Engineer: What surface does this antibody Fv cover on our target, a glutathione peroxidase from Nitrobacteraceae, or possibly one domain of it?

The target sequence is: MSDELPDRLSTDPRSPYYDAKLLERDIGIRFKGVEKTNVEEYCVSEGWVRMSVGSAKDRHGNPVTMKFSGPVEPYFKS

The starting binder is: VH: QVQLQQSGTELVMPGASVKMSCKASGYTDDDYFMHWVKQRPGQGLEWIGSILPGDRYISHNEKFKGKATLTVDESSSTAYMQLSSLTSEDSAVYFCSRELGFNYRLRYWGQGTSVTVSS VL: DIVLTQSPAILSVSPGERVSFSCRASQNIDDRLHWYQQRTNESPRLIIKYASYADSGIPSRFSGSGSGTDFTLSINSVESEDIADYYCQQYDNRRYTFGGGTKLELK

Folding the sequences together gives this model.
Amino acid sequence: MSDELPDRLSTDPRSPYYDAKLLERDIGIRFKGVEKTNVEEYCVSEGWVRMSVGSAKDRHGNPVTMKFSGPVEPYFKS
Amino acid sequence: QVQLQQSGTELVMPGASVKMSCKASGYTDDDYFMHWVKQRPGQGLEWIGSILPGDRYISHNEKFKGKATLTVDESSSTAYMQLSSLTSEDSAVYFCSRELGFNYRLRYWGQGTSVTVSS
Amino acid sequence: DIVLTQSPAILSVSPGERVSFSCRASQNIDDRLHWYQQRTNESPRLIIKYASYADSGIPSRFSGSGSGTDFTLSINSVESEDIADYYCQQYDNRRYTFGGGTKLELK
């Protein structure tokens, strides 16, 4: 069975790109050739990841996230 | 396989500090969250906080800010937690746990470090 | 913050019986709920992911269900090796929360 990761995937359950069937799998994200574990969303074709930014908080006390541009390689771990 | 090896049992005096370690081995990646979890004898699991080495991003359970200091040595793939101003409430087993990438659940666990604060 | 409430605190069963563990979240967490098993003097072990997906190597007698606020872990025929404490866990806003646990014991 071929298990391919989609072009875009989000860990936010309110996103149309959320997919628990995929997320229950162990998924790795390489961004600019480096494994990243703070990724909350990625898009391969547009070349970005969404990650948390340090200790910054929005007006509701939630961590701020930003899109970072660059090559993205999602993959299934083992 | 990722394996997490924790430092040995600590018997310490009230008011002192203790620093414990968690060394990752196997298919290692330096840019991963390492989590710390407390379990008092006969009680449940309590998340302390996490650290992401590359970005030096730290997230704490508010209860443990000021109590637990999380650090990492990227060159040795070793994470550390220091507990300060120890009291009997800090007597517990402390686990390290690793998540990978996009997964946000605790798959890999160390064997635990037992800390006993003498009364 | 999100609170996970597990009930009951203790389940006493005979081998072969079906058992169910309850975890209730204080607010909607969709399906982002994971279950762990911890045998005496062992580290926790991930068993169910995203409410209903068994982890690799977990016996088929284990299953999970639920979404929103009410979640259930089930063992359809308890074996002696299943004697352990069971915890639910969620992740939101970079914070991990565990339930208080349910102890499974033999009668």

Analyst: It covers a patch of strands, a helical stretch and neighboring loops, with both nonpolar and charged side chains. Every structure and binding outcome here is computed from modeled complexes, not measured. H: and L: mark the binder's heavy and light chains, each numbered sequentially, and residues without a prefix belong to the target. Each trial is compared with the parent, the best design so far.

Engineer: The first trial is H:F33Y/L:Y50W. H:Phe33 rests against target Thr37 and Asn38, and L:Tyr50 against Ala20, Leu23 and Glu24. What happens?

Analyst: The pair is predicted to bind worse, so the parent stays. The model finds no reliable pose for reading new contacts. Both swaps enlarge a ring and could cause crowding, but this trial cannot separate them.

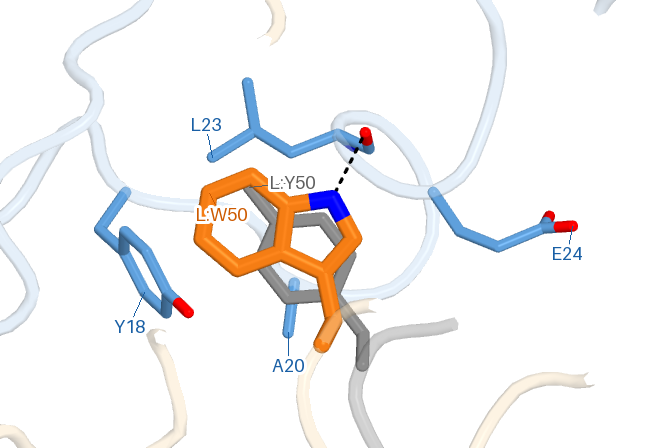
L:Y50W near target Tyr18, Ala20, Leu23 and Glu24, with the old side chain gray, the new one orange and target residues blue. In every panel, a dashed line is a polar contact in that particular model; the discussion ignores those that don't recur across predictions.

Engineer: What about L:Y53N? That CDR-L2 tyrosine lies against Lys21 and Glu24 in the target's helix.

Analyst: The calculation disfavors it, and it is dropped. The placement is uncertain, but a short amide probably cannot cover those long side chains as a ring does.

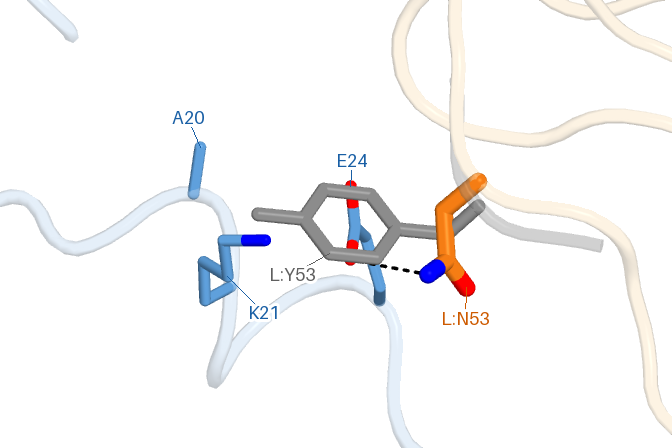
L:Y53N beside target Ala20, Lys21 and Glu24.

Engineer: In CDR-H1, H:Asp31 has a backbone hydrogen bond with Thr37. How does H:D31S fare?

Analyst: It is less likely to bind, by the model, and is not kept. No dependable pose emerges. Serine could retain a backbone bond, so the listed contact doesn't explain the loss.

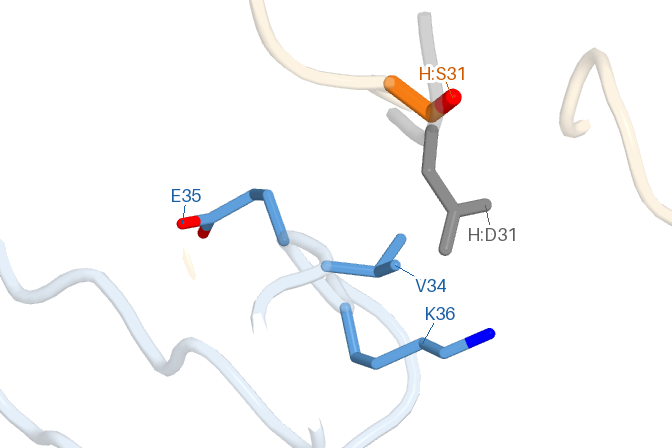
H:D31S with target Val34, Glu35 and Lys36.

Engineer: Next door, H:Tyr32 leans on Thr37. What does H:Y32L do?

Analyst: It is predicted to bind better and becomes the parent. The leucine makes no lasting contact with the target, while H:Asp31 now packs against Thr37. Removing the ring may let its neighbor settle closer.

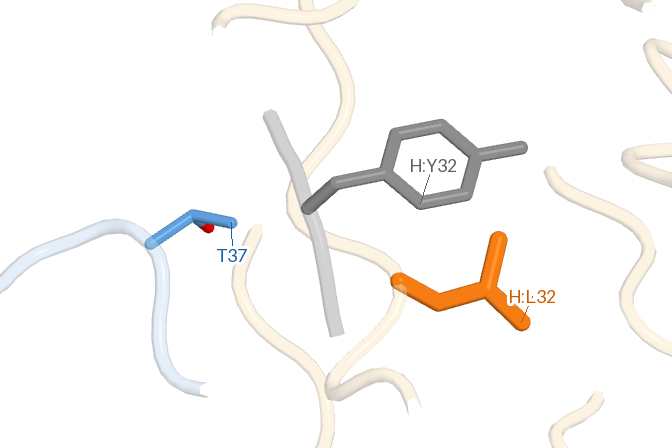
H:Y32L near target Thr37.

Engineer: H:Phe102, in CDR-H3, nestles among Leu9, Ser10, Thr11, Leu23, Ile27, Ile29, Val39, Glu40, Glu41 and Tyr42. What comes of H:F102K?

Analyst: It is predicted to bind far worse, and phenylalanine stays. The model cannot place the variant with confidence. The pocket is largely nonpolar despite the glutamates, so lysine would probably bury a charge while giving up the ring's packing.

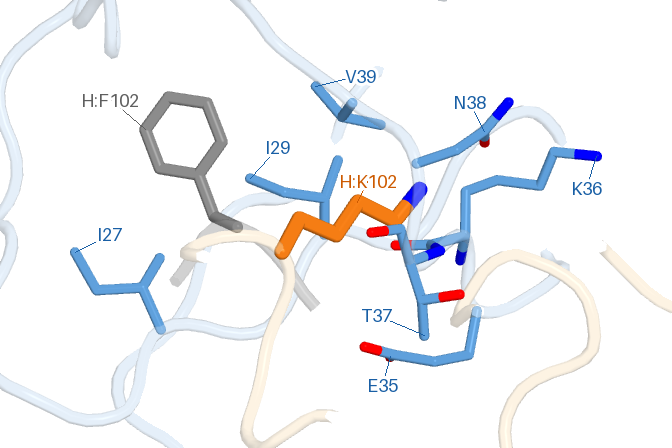
H:F102K laid onto the parent's pose, with target Ile27, Ile29 and Val39 among the residues drawn.

Engineer: And H:F102R, replacing the same ring with a side chain that has a flat end?

Analyst: That is strongly disfavored by the calculation and discarded, again without a trustworthy pose. The guanidinium is planar, but it is charged and needs hydrogen-bond partners that leucine and isoleucine side chains cannot supply.

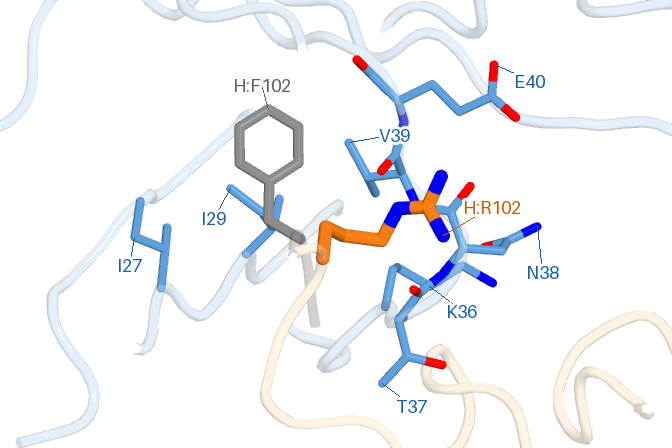
H:F102R superimposed on the parent's pose, near target Ile27, Ile29, Val39 and Glu40.

Engineer: L:Y50L changes the tyrosine that covers Ala20, Leu23 and Glu24. How does that go?

Analyst: Binding is predicted to be much worse, so the parent stands. With no settled pose, I can only infer that this helix face needs the reach and flatness of tyrosine, and that being nonpolar is not enough.

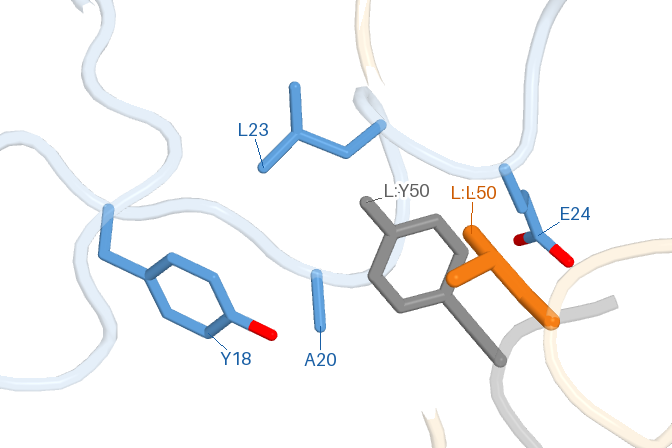
L:Y50L beside target Tyr18, Ala20, Leu23 and Glu24.

Engineer: Consider H:D31W/H:G101H. H:Asp31 now touches Glu35 and Thr37 and hydrogen-bonds to the latter. H:Gly101 only grazes Ile27, Glu35, Lys36 and Thr37.

Analyst: By the model, this variant is far less likely to bind, and neither swap is kept. Its pose is unresolved. Tryptophan may disrupt the polar contact, or histidine may lack room where glycine sits; either or both could be responsible.

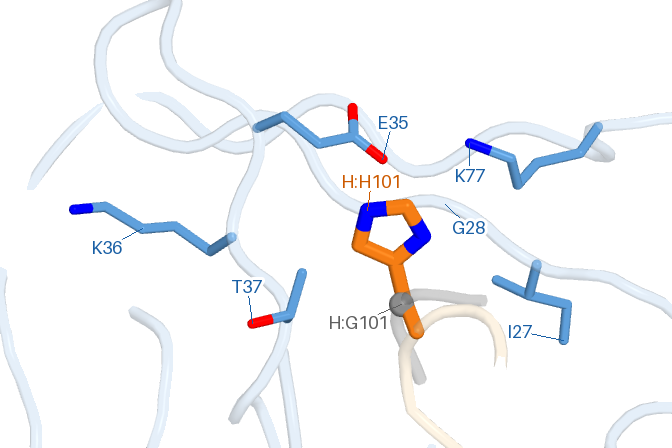
H:G101H near target Ile27, Gly28, Glu35, Lys36, Thr37 and Lys77.

Engineer: Back in the pocket lined by Leu9, Ile27 and Val39, what about H:F102H?

Analyst: The swap is predicted to be very harmful and is set aside. No firm pose results. Histidine is aromatic, but it is smaller and more polar than phenylalanine, so it likely fills the pocket poorly.

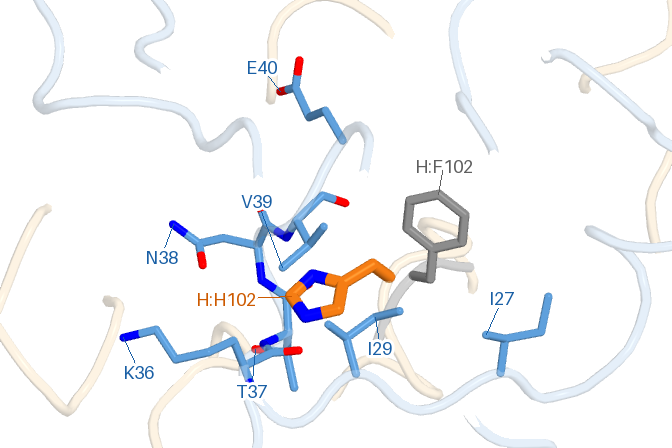
H:F102H overlaid on the parent's pose, with target Ile27, Ile29, Val39 and Glu40.

Engineer: H:F102Y adds a hydroxyl to the ring in that pocket. What is the result?

Analyst: It is predicted to bind worse, though less drastically than the other replacements, so H:Phe102 remains. Tyrosine keeps most of the packing and hydrogen-bonds to the Leu9 backbone, but loses touch with Ser10 and Glu41. The new bond apparently does not repay the cost of fitting and burying a hydroxyl.

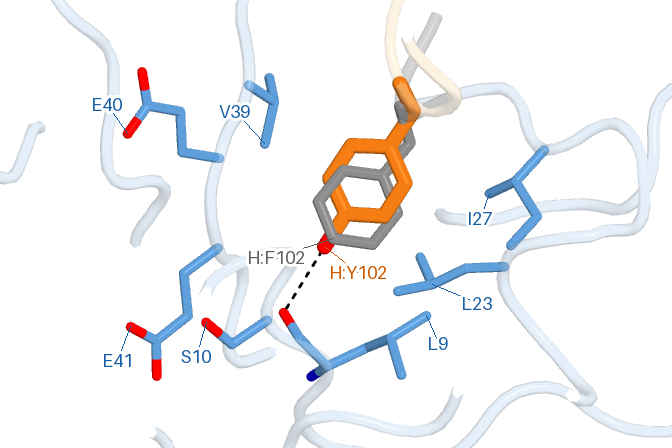
H:F102Y among target Leu9, Ser10, Leu23, Ile27, Val39, Glu40 and Glu41.

Engineer: In CDR-L3, L:Arg94 forms a salt bridge with Glu40, hydrogen-bonds to Ser52, and packs on Ser52 and Pro63. What does L:R94Q do?

Analyst: The calculation favors it, making it the new parent. Glutamine hydrogen-bonds to both Glu40 and Ser52 and keeps the packing. Elsewhere, H:Asp30 gains contact with Glu35 and H:Asn103 stops packing on Asp26. A shorter, neutral amide may serve the same partners with less cost for shedding water.

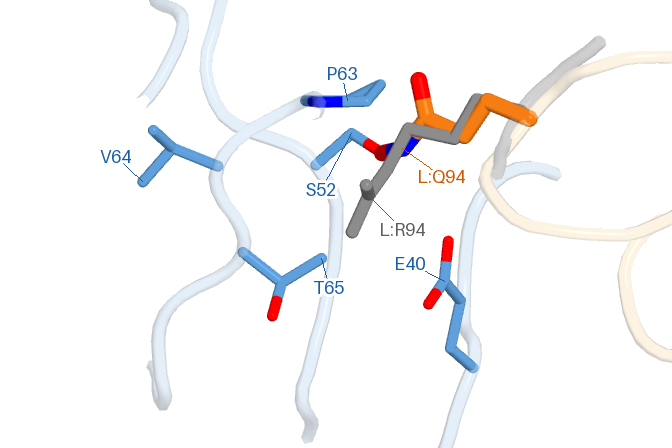
L:R94Q with target Glu40, Ser52 and Pro63.

Engineer: H:Arg107 in CDR-H3 makes a salt bridge with Asp26. How about H:R107H?

Analyst: A large loss of binding is predicted, and arginine is retained. The model gives no convincing pose. Histidine is shorter and mostly neutral, so it probably cannot maintain this charge pair.

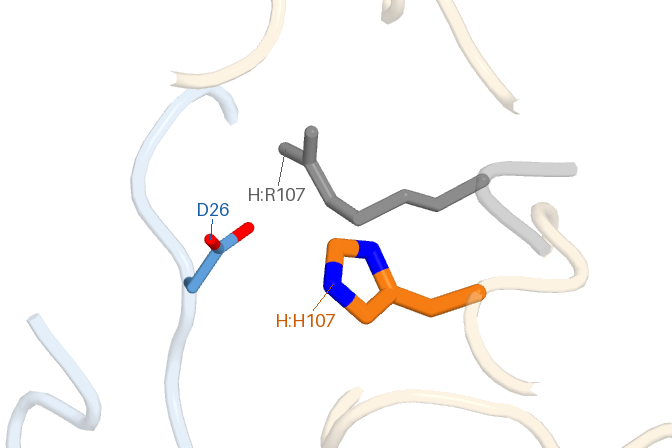
H:R107H near target Asp26.

Engineer: L:Asp30 in CDR-L1 sits against Pro13. What happens with L:D30Y?

Analyst: This one is more likely to bind, by the model, and is carried forward. Tyrosine packs on both Pro13 and Arg14, and L:Arg32 gains a hydrogen bond to the Thr11 backbone. An aromatic face plausibly suits proline and the arginine side chain better than a small carboxylate does.

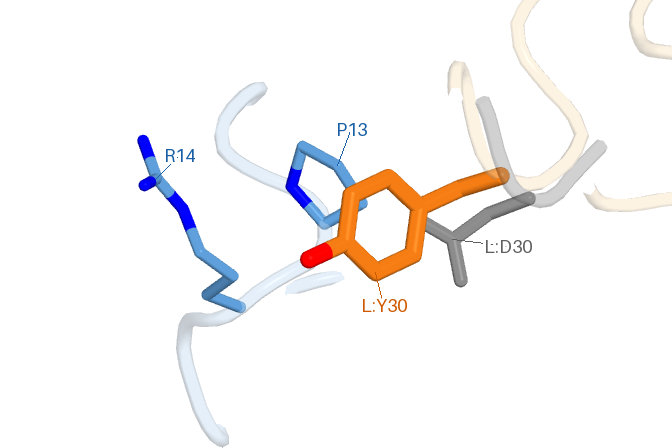
L:D30Y beside target Pro13 and Arg14.

Engineer: Take H:Y104K/L:Y91I. H:Tyr104 touches Thr11 and hydrogen-bonds to the Val39 backbone, while L:Tyr91 just brushes Glu40.

Analyst: Together they are predicted to be helpful, and both join the parent. H:Lys104 keeps the Thr11 contact and trades the hydrogen bond for a salt bridge with Glu40. L:Ile91 has no persistent target contact. L:Asp92 now pairs with Arg14, H:Tyr57 reaches Val53 and L:Tyr50 reaches Tyr18, while H:Leu100 leaves Asp26 and L:Arg32 leaves Tyr18. The new charge pairs may explain the gain, but neither swap can be credited alone.

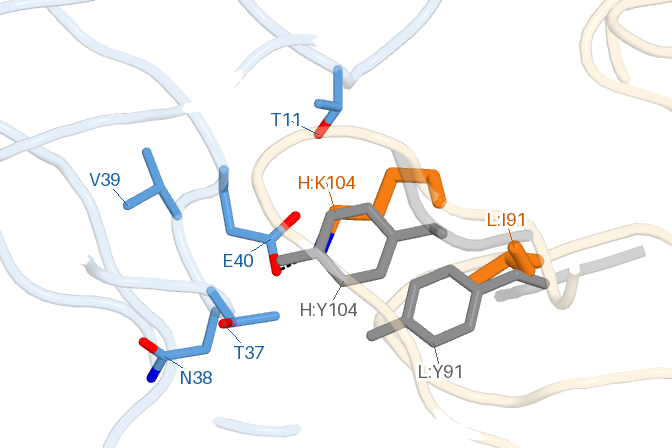
H:Y104K/L:Y91I with target Thr11, Thr37, Asn38, Val39 and Glu40.

Engineer: What if L:Asp92, with that salt bridge to Arg14, undergoes L:D92F?

Analyst: It is predicted to be harmless but no better, so the parent is unchanged. Phenylalanine gives up the bridge and lies on Pro13. L:Arg32 gains packing on Thr11 and Tyr18, and L:Tyr53 on Ala20, while contacts from H:Tyr57, L:Tyr50 and L:Asn93 are lost. The gains and losses seem to cancel.

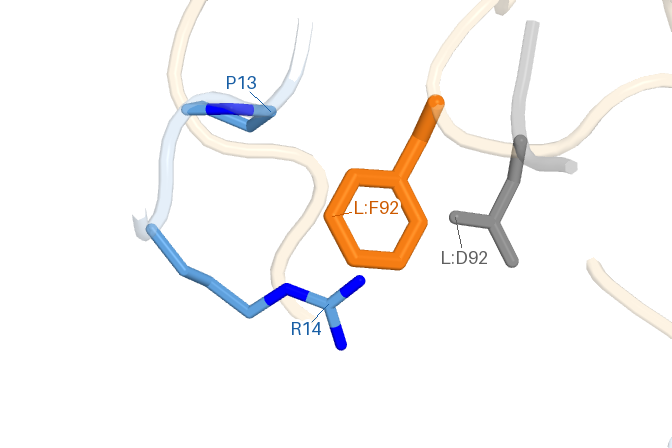
L:D92F near target Pro13 and Arg14.

Engineer: On this parent, H:Asp31 hydrogen-bonds to Thr37. How does H:D31S do here?

Analyst: It is again predicted to bind worse and is left out. Serine keeps a hydrogen bond to Thr37. However, H:Phe33 loses Asn38, and H:Arg56 loses its backbone bond with Gly54, along with a like-charge approach to Lys36. H:Tyr57 picks up Gly54, and L:Tyr53 picks up Ala20. Aspartate may help position the surrounding loops, though its own contact does not show why.

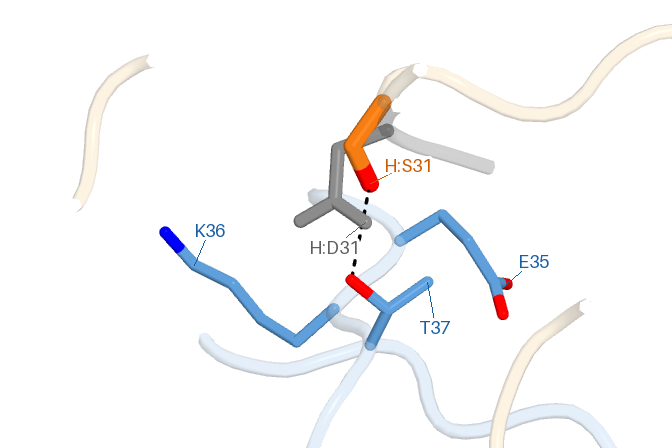
H:D31S with target Glu35, Lys36 and Thr37.

Engineer: And H:F33Y by itself, where phenylalanine still rests on Thr37 and Asn38?

Analyst: The calculation rates it about the same, so the parent stays. Tyrosine keeps Thr37 but not Asn38, and L:Gln94 loses its hydrogen bond to Glu40. This tolerance hints that L:Y50W caused the first trial's loss, although the parent has changed since then.

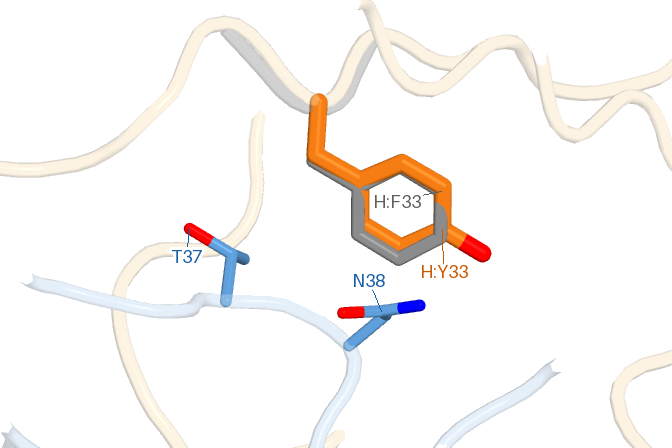
H:F33Y beside target Thr37 and Asn38.

Engineer: Which design is best overall?

Analyst: The one carrying H:Y32L/H:Y104K/L:D30Y/L:Y91I/L:R94Q. It is predicted to bind far better than the start, with a confidently modeled interface.

Its sequence is: VH: QVQLQQSGTELVMPGASVKMSCKASGYTDDDLFMHWVKQRPGQGLEWIGSILPGDRYISHNEKFKGKATLTVDESSSTAYMQLSSLTSEDSAVYFCSRELGFNKRLRYWGQGTSVTVSS VL: DIVLTQSPAILSVSPGERVSFSCRASQNIYDRLHWYQQRTNESPRLIIKYASYADSGIPSRFSGSGSGTDFTLSINSVESEDIADYYCQQIDNQRYTFGGGTKLELK

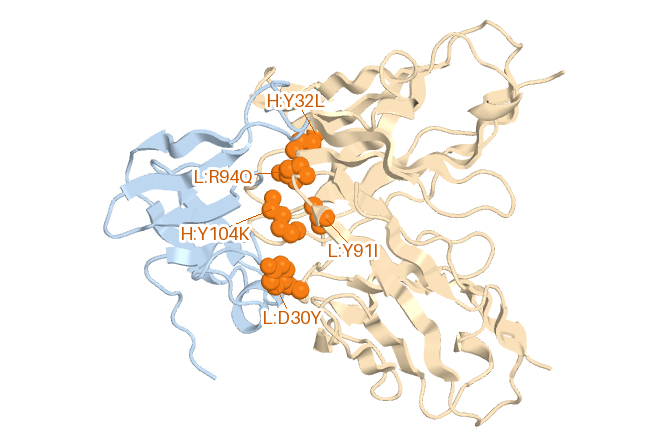
The whole final complex, with the target pale blue, the binder pale orange and the side chains that differ from the start as orange spheres.

Engineer: What does this target want from a binder?

Analyst: The predictions favor phenylalanine at H:102, filling the pocket of Leu9, Leu23, Ile27, Ile29, Val39 and Tyr42, with its backbone bonded to Ile27. Around it, they favor positive side chains facing the target's acids, especially H:Arg107 at Asp26. H:Arg105 at Asp26 and L:Lys49 at Glu24 fit that pattern but are untested. Glu40 is well served by neutral L:Gln94 and by H:Lys104, the latter supported only together with L:Ile91.

They also favor tyrosines at L:50 and L:53 over the helix, and at L:30 over Pro13 and Arg14. Near Thr37, aspartate is preferred at H:31, and leucine over tyrosine at H:32. H:33 accepts phenylalanine or tyrosine, and L:92 accepts aspartate or phenylalanine.

The calculations argue against charge or added polarity at H:102, smaller side chains at L:50 and L:53, histidine at H:107, serine at H:31, and bulk added at H:31 and H:101 together.